Interviewer: The target is an ADF-H domain-containing protein from Strongyloidea.

Target sequence: DCSIDEVREELPQQQPRFLLISYTLHHSDGRTSYPMCLVFYSPDGCSPELQMMYAGSRNNLVKECELTKNFEIRDAEELTKEYLDSKLS

Starting nanobody, numbered sequentially along the chain: QVKLQESGGGLVQPGESLTLSCAVSVRSFTVKSMGWYRQAPGKQREMVASIDSDGYPTYLDSVKGRFTVSRDNTKNTVKLQMNSLKPEDTAIYYCNARAGIGQILIIYWGQGTQVTVSS

Predicted complex (target, then binder):
């Protein structure tokens, strides 16, 4: 929907970001849950210092937030509904 | 986009107080939570305090009762009142915000402000 497009448009071209994304899971027992996943956005234009600082924080953030999945993208155009659907199936 | 500006750090003696403040500037996003992380030399960055949009705070156990986080939703400002400071509280303190739209949040950290409690 529009939310992914708006976030994609706000991603800086030369700075990394962590995104927390809540997605809908339908369990076989009829329950619905909304787990969170982490996307590490690490574009090629980042300074090495920023890249290292964010990369060093990734695993700790996954553990701190008890996230079920995490992924890396290097280009904002990768942040699409199709990409997320493929990674979360 | 979201921008973070910290202030209020400094050098104090044990038992004294400091107030950290952070202005969170947003345009099209909603700020869901704000808070503070800290990092001492040779240690990992750790969450110190967080406050959600309903005003519910969460604290690191070692600072409970001494630190108070608060936010002003009108100005998107988060503050950390640090009382009874100890040398162990010496660290760079980073403002933190989680902001976004819909089901997507981006995590932002500020550049940090030094707090030094003399031993």
């Amino acid at each position: 929907d529009c939310s992914i497009d708006e976030v994609r448009e706000e991603l800086p071209q030369q700075q990394p970001r962590f995104l927390l994304i809540s997605y809908t899971l339908h369990h076989s027992d009829g329950r619905t849950s909304y787990p969170m996943c982490l996307v590490f956005y690490s574009p090629d234009g980042c300074s090495p210092e920023l890249q290292m600082m964010y990369a060093g924080s990734r695993n700790n953030l996954v553990k701190e937030c008890e996230l079920t999945k995490n992924f890396e993208i290097r280009d904002a155009e990768e942040l699409t509904k199709e990409y997320l659907d493929s990674k979360l199936s | 986009q979201v921008k973070l500006q910290e202030s209020g750090g400094g050098l104090v003696q044990p038992g004294e107080s400091l107030t950290l403040s952070c202005a969170v500037s947003v345009r099209s996003f909603t700020v869901k939570s704000m808070g503070w992380y800290r990092q001492a030399p040779g240690k990992q960055r750790e969450m110190v305090a967080s406050i959600d949009s309903d005003g519910y705070p969460t604290y690191l156990d070692s600072v409970k009762g001494r630190f108070t986080v608060s936010r002003d939703n009108t100005k998107n400002t988060v503050k950390l009142q640090m009382n009874s400071l100890k040398p162990e509280d010496t660290a760079i303190y980073y403002c933190n915000a989680r902001a976004g739209i819909g089901q997507i949040l981006i995590i932002y950290w500020g550049q940090g402000t030094q707090v030094t409690v003399s031993s």

Designer: All structures and outcomes here are computed predictions, and real binding may differ.

Interviewer: The first trial is I101P/Q103R, in the binder's CDR3. I101 touches target S3 and E6, while Q103 lies against target S22, pairing backbone to backbone. What happens?

Designer: It scores above the starting design and becomes the reference. P101 adds target V7, and R103 keeps the pairing while reaching target Y34. Binder S28 also gains a hydrogen bond to target E10. Arginine's reach may help, though neither substitution can be credited alone.

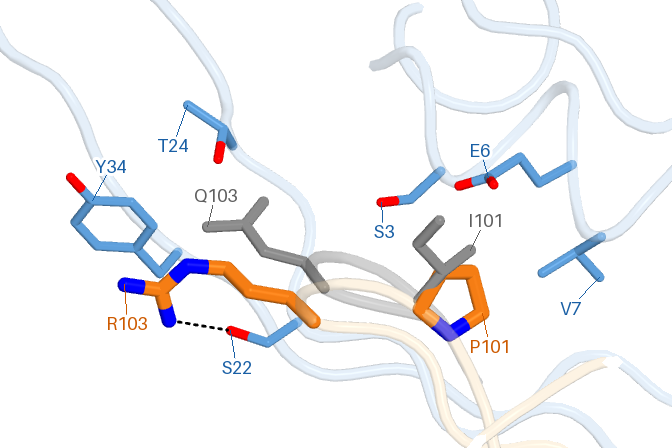
I101P/Q103R near target S3, E6, V7, S22 and Y34, with old side chains gray, new ones orange and target residues blue. These views use one predicted model apiece and draw its polar contacts as dashes; some don't hold up in repeat predictions, and the text doesn't count them.

Interviewer: Next is S28D/L105R. S28, in CDR1, has that bond to target E10, and CDR3's L105 pairs with the backbone of target L20.

Designer: It scores level with the reference, which stays. D28 puts a negative charge beside E10, at no evident net cost. R105 keeps the pairing, which needs only main-chain atoms.

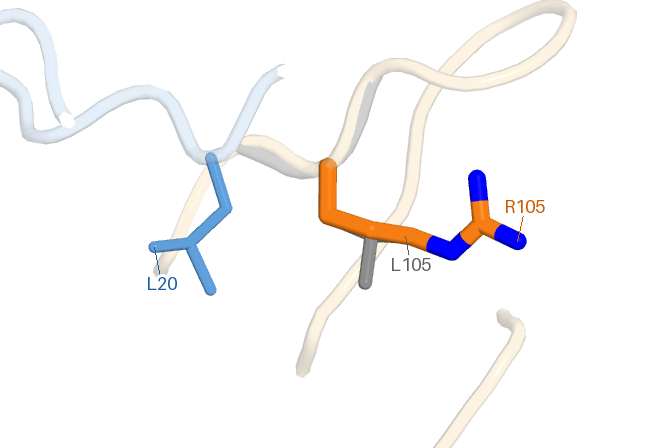
L105R beside target L20.

Interviewer: What about S28R/G102S? S28 contacts target E10, and G102, in CDR3, only grazes target S3.

Designer: Again the reference holds, with no real change. R28 forms salt bridges with target E9 and E10, while S102 stays at the margin. Those bridges may be too exposed to water to add much.

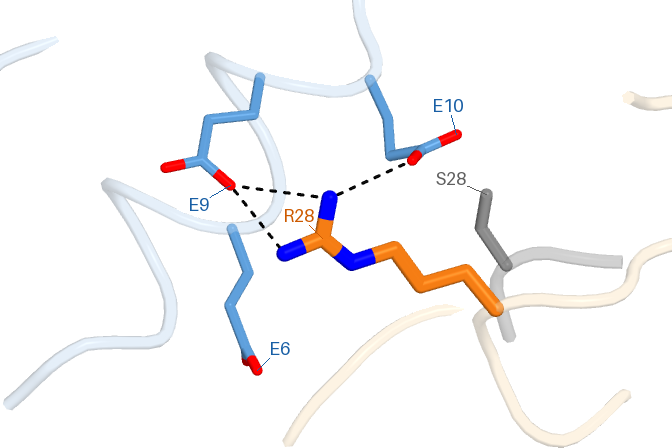
S28R with target E6, E9 and E10.

Interviewer: Then F29L/I106D. CDR1's F29 rests against target E6 and E10, and CDR3's I106 against target V7, R17 and L19.

Designer: That is expected to hurt badly, and the binder can no longer be placed reliably. With no contacts to read, I can only infer that a charged aspartate suits the greasy surface of V7 and L19 poorly.

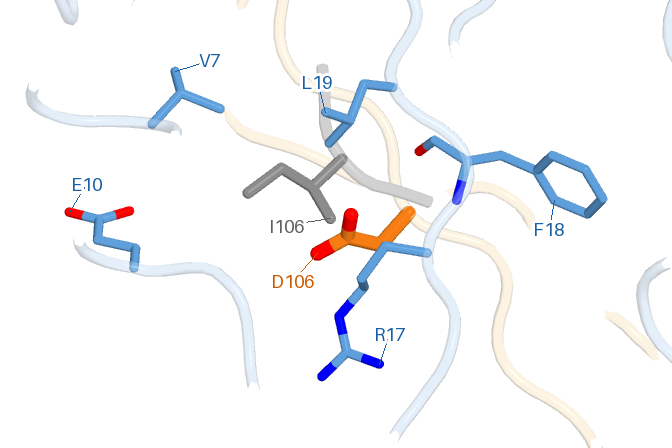
I106D amid target V7, E10, R17, F18 and L19.

Interviewer: And G102K/L105Y? G102 skims target S3, and L105 has its backbone bond to target L20.

Designer: This pair scores below the reference. Both positions keep their contacts, while binder P101 loses target E6. Added bulk may disturb the loop, but the contacts offer no clear explanation.

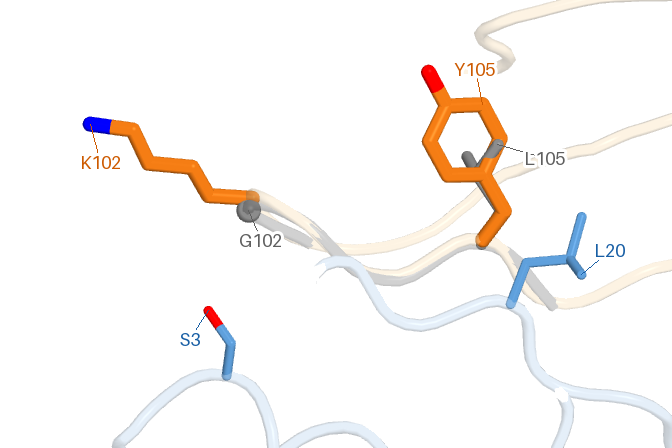
G102K/L105Y near target S3 and L20.

Interviewer: Now F29V/Y108I. F29 lies against target E6 and E10, and CDR3's Y108 against target R17.

Designer: It falls far below the reference. V29 keeps E10 but loses E6, and I108 still meets R17. The binder's N-terminus gains contacts, while its framework residues Y37 and R45 lose hydrogen bonds to target E64 and N60. The binder may settle differently, and either substitution could be responsible.

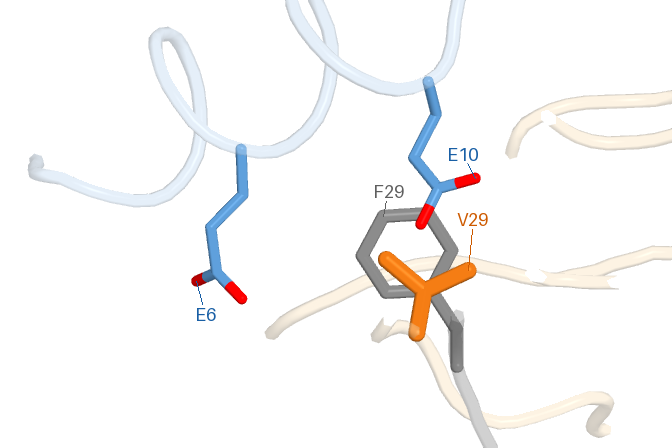
F29V beside target E6 and E10.

Interviewer: What does R98F do? In the reference, this CDR3 arginine forms a salt bridge with target E64.

Designer: It is expected to hurt. F98 touches target L20, but the bridge is gone and binder W109 loses target L61. A hydrophobic contact apparently doesn't make up for the charge pair.

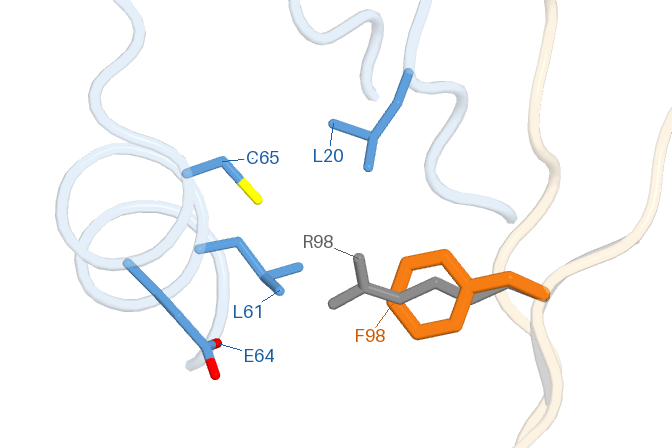
R98F among target L20, L61, E64 and C65.

Interviewer: Next, P101K/I106Y. P101 touches target S3, E6 and V7, and I106 touches target V7, R17 and L19.

Designer: The design scores far below the reference, with no dependable binding arrangement predicted. Tyrosine may be too bulky for the space at 106, although the lysine could contribute too.

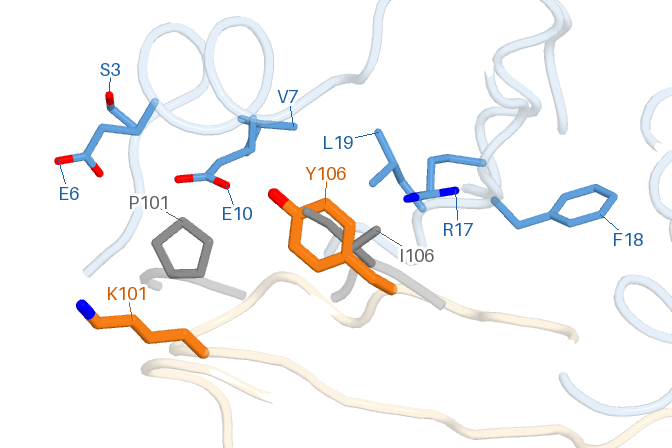
P101K/I106Y with target S3, E6, V7, R17 and L19.

Interviewer: And S28N alone, replacing the serine that hydrogen-bonds to target E10?

Designer: No appreciable change is expected, so the reference stands. Asparagine makes the same bond. Together with the aspartate and arginine variants, this suggests a tolerant position.

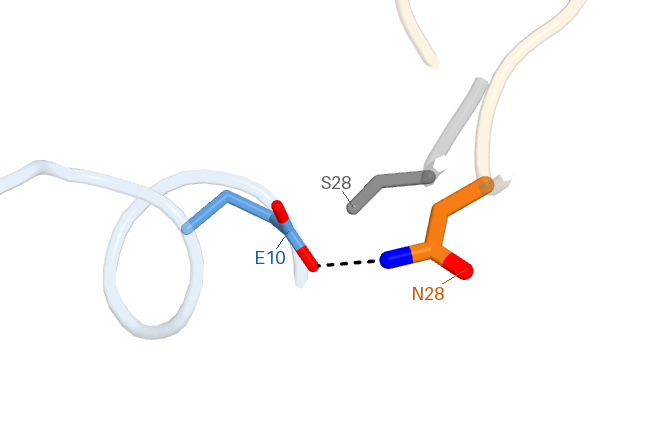
S28N beside target E10.

Interviewer: How about Y108A, where the binder's tyrosine leans on target R17?

Designer: It scores above the reference and replaces it. A108 still touches R17, and the backbones of binder Q1 and V2 now hydrogen-bond to target E10 and R17, though binder S28, Y37 and R45 lose bonds. Removing the ring may let the binder sit more comfortably. Similar N-terminal contacts appear with F29V/Y108I, so they alone don't explain the gain.

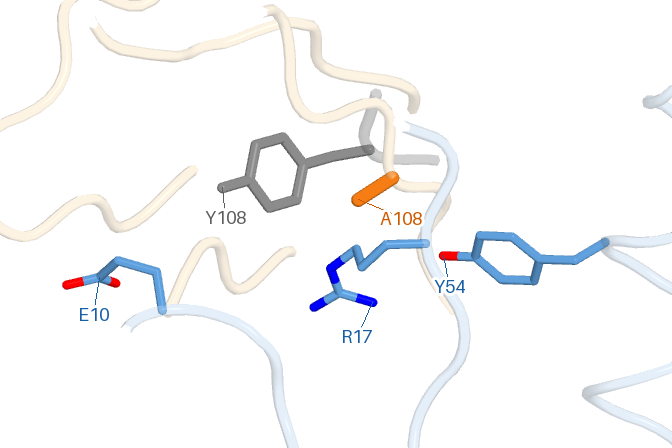
Y108A near target E10, R17 and Y54.

Interviewer: With A108 in place, the trial is F29L/I106M. F29 contacts target E6 and E10, and I106 contacts target V7, R17 and L19.

Designer: This is expected to hurt. L29 keeps the same partners, while M106 gives up V7 and reaches target E10 and L11. Isoleucine's compact, branched shape may fit better, but position 29 changes too.

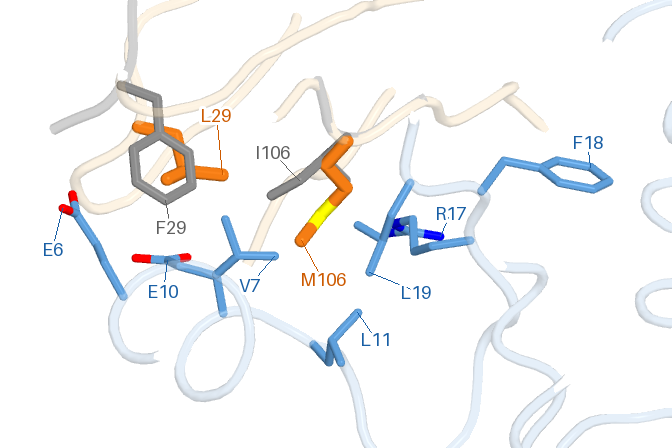
F29L/I106M with target E6, V7, E10, L11, R17 and L19.

Interviewer: Then G102Y/I107Y. G102 brushes target S3. CDR3's I107 pairs with the backbone of target F18, and its side chain meets target F18 and L61.

Designer: That scores well below the reference, a large drop. Y102 remains peripheral. Y107 keeps the pairing and adds target L20, but binder R98 loses its salt bridge to target E64. The ring at 107 may crowd that area.

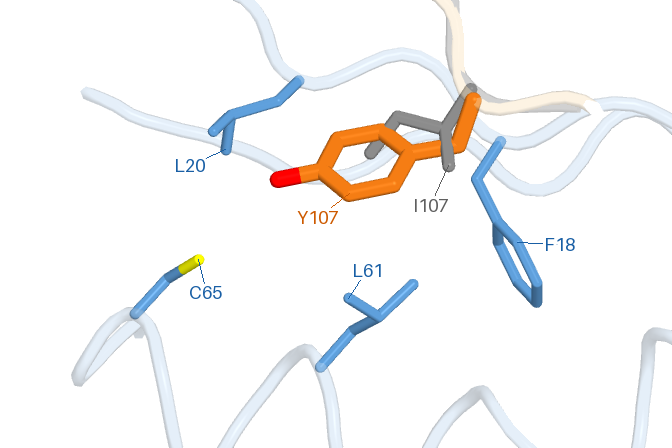
I107Y among target F18, L20, L61 and C65.

Interviewer: What about F29R/P101L? F29 sits against target E6 and E10, and P101 against target S3, E6 and V7.

Designer: It comes out about even, leaving the reference in place. R29 forms a salt bridge with E10, and L101 moves to target C2. Binder R27 loses its own bridge to E10, so one charge pair may simply replace another.

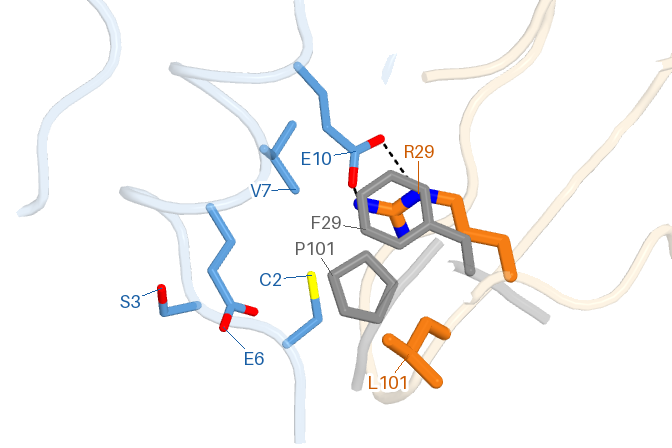
F29R/P101L with target C2, S3, E6, V7 and E10.

Interviewer: F29Y/P101S changes the same two binder residues, with the same starting contacts. How does it fare?

Designer: It is expected to help, and becomes the reference. Both new side chains touch target C2. S101 hydrogen-bonds to the C2 backbone, and the backbone of binder G102 bonds to target D1. In the framework, binder Y37 and Y94 gain target M53 and L50. A small polar residue may suit the exposed backbone at the target's N-terminus, though the two substitutions share the credit.

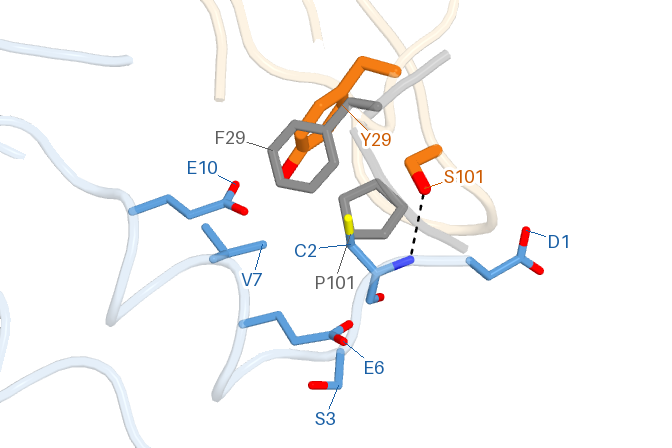
F29Y/P101S with target D1, C2, S3, E6, V7 and E10.

Interviewer: From there, I107D/A108M. I107 pairs with target F18 and touches target L61, and A108 touches target R17.

Designer: A steep fall below the reference. D107 keeps the pairing and M108 still meets R17, but the new framework contacts with target M53 and L50 disappear. A charge between hydrophobic F18 and L61 is probably costly, and so may be the bulk at 108.

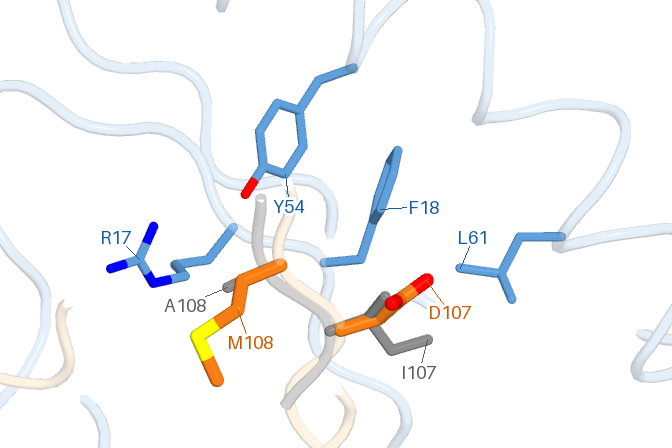
I107D/A108M near target R17, F18, Y54 and L61.

Interviewer: And Y29W/I107L? Y29 lies against target C2, and I107 still meets target F18 and L61.

Designer: It is expected to hurt a great deal. L107 keeps the same contacts, but W29 shifts to target V7 and E10, and binder S101 and G102 lose their bonds to target C2 and D1. Tryptophan may disrupt that arrangement, though leucine's different branching could also matter.

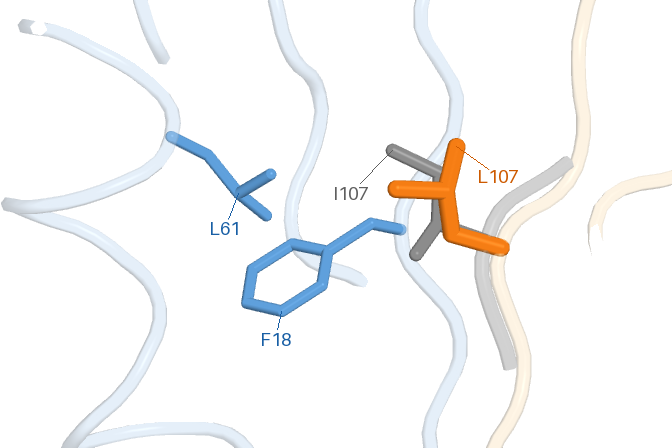
I107L beside target F18 and L61.

Interviewer: A108Y puts the original tyrosine back in place of the alanine touching target R17. What follows?

Designer: It scores far below the reference. Y108 still contacts R17, but the binder shifts on the target. Binder Q1 and V2 lose their backbone bonds and Y29 leaves target C2, with new bonds elsewhere failing to compensate. This single substitution supports the inference that the ring obstructs the preferred fit.

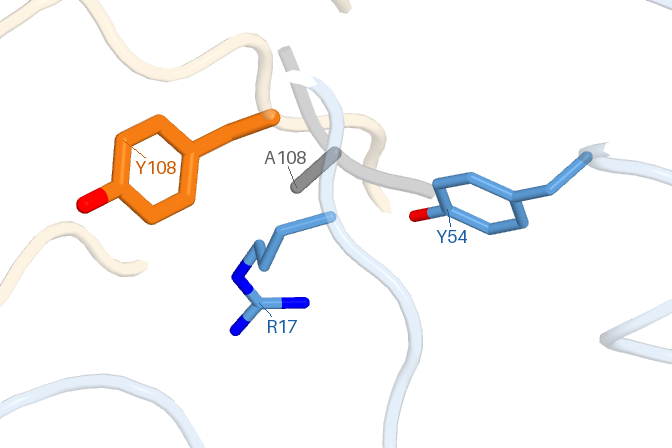
A108Y near target R17 and Y54.

Interviewer: What about I104F, in CDR3, where the isoleucine touches target V7?

Designer: That is expected to hurt severely. F104 keeps V7 and adds target C2, S3, I4 and I21, so lost contact is not the explanation. The ring may overfill the space.

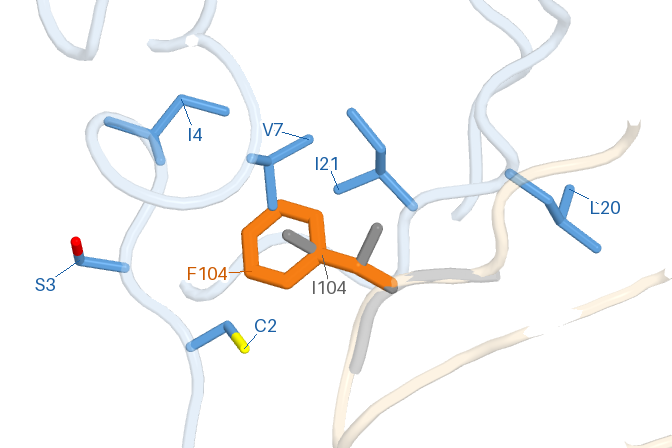
I104F among target C2, S3, I4, V7, L20 and I21.

Interviewer: Which design is best overall?

Designer: The one carrying F29Y/I101S/Q103R/Y108A. It scores far above the starting design, and its interface is predicted with confidence.

Final sequence: QVKLQESGGGLVQPGESLTLSCAVSVRSYTVKSMGWYRQAPGKQREMVASIDSDGYPTYLDSVKGRFTVSRDNTKNTVKLQMNSLKPEDTAIYYCNARAGSGRILIIAWGQGTQVTVSS

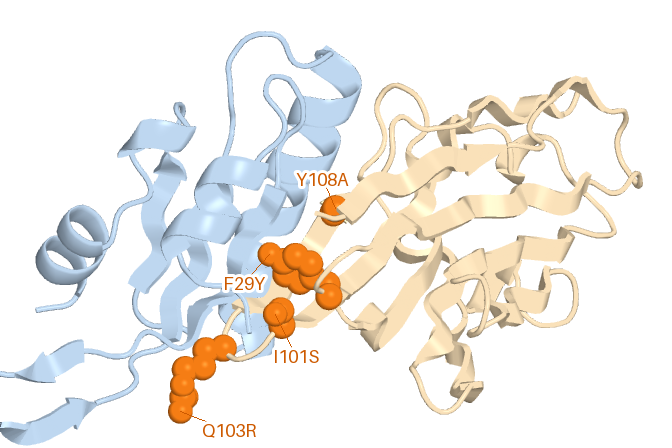
The whole final complex, with the target pale blue, the binder pale orange and side chains that differ from the start as orange spheres.

Interviewer: So what does this target want from a binder?

Designer: The predictions favor a CDR3 that runs along the target's strand, with binder positions 103, 105 and 107 pairing with the backbones of target S22, L20 and F18. Isoleucine is the favored side chain at binder 104, 106 and 107, facing target V7, L19 and L61, although only 104 is tested alone. They also favor arginine at 98, opposite target E64, and alanine at 108, beside target R17.

The best design further holds the target's N-terminus with Y29, S101 and G102, and reaches target Y34 with R103. Its framework residues Y37, R45, Y94 and W109 cover the target helix around M53. Binder position 28 appears to accept varied polar residues.

The predictions argue against aromatic rings at binder 98, 104 and 108. Less certainly, because those substitutions come in pairs, they disfavor rings or negative charges at 106 and 107, and tryptophan at 29. On this target, a side chain that fits its space tends to score above one that merely touches more.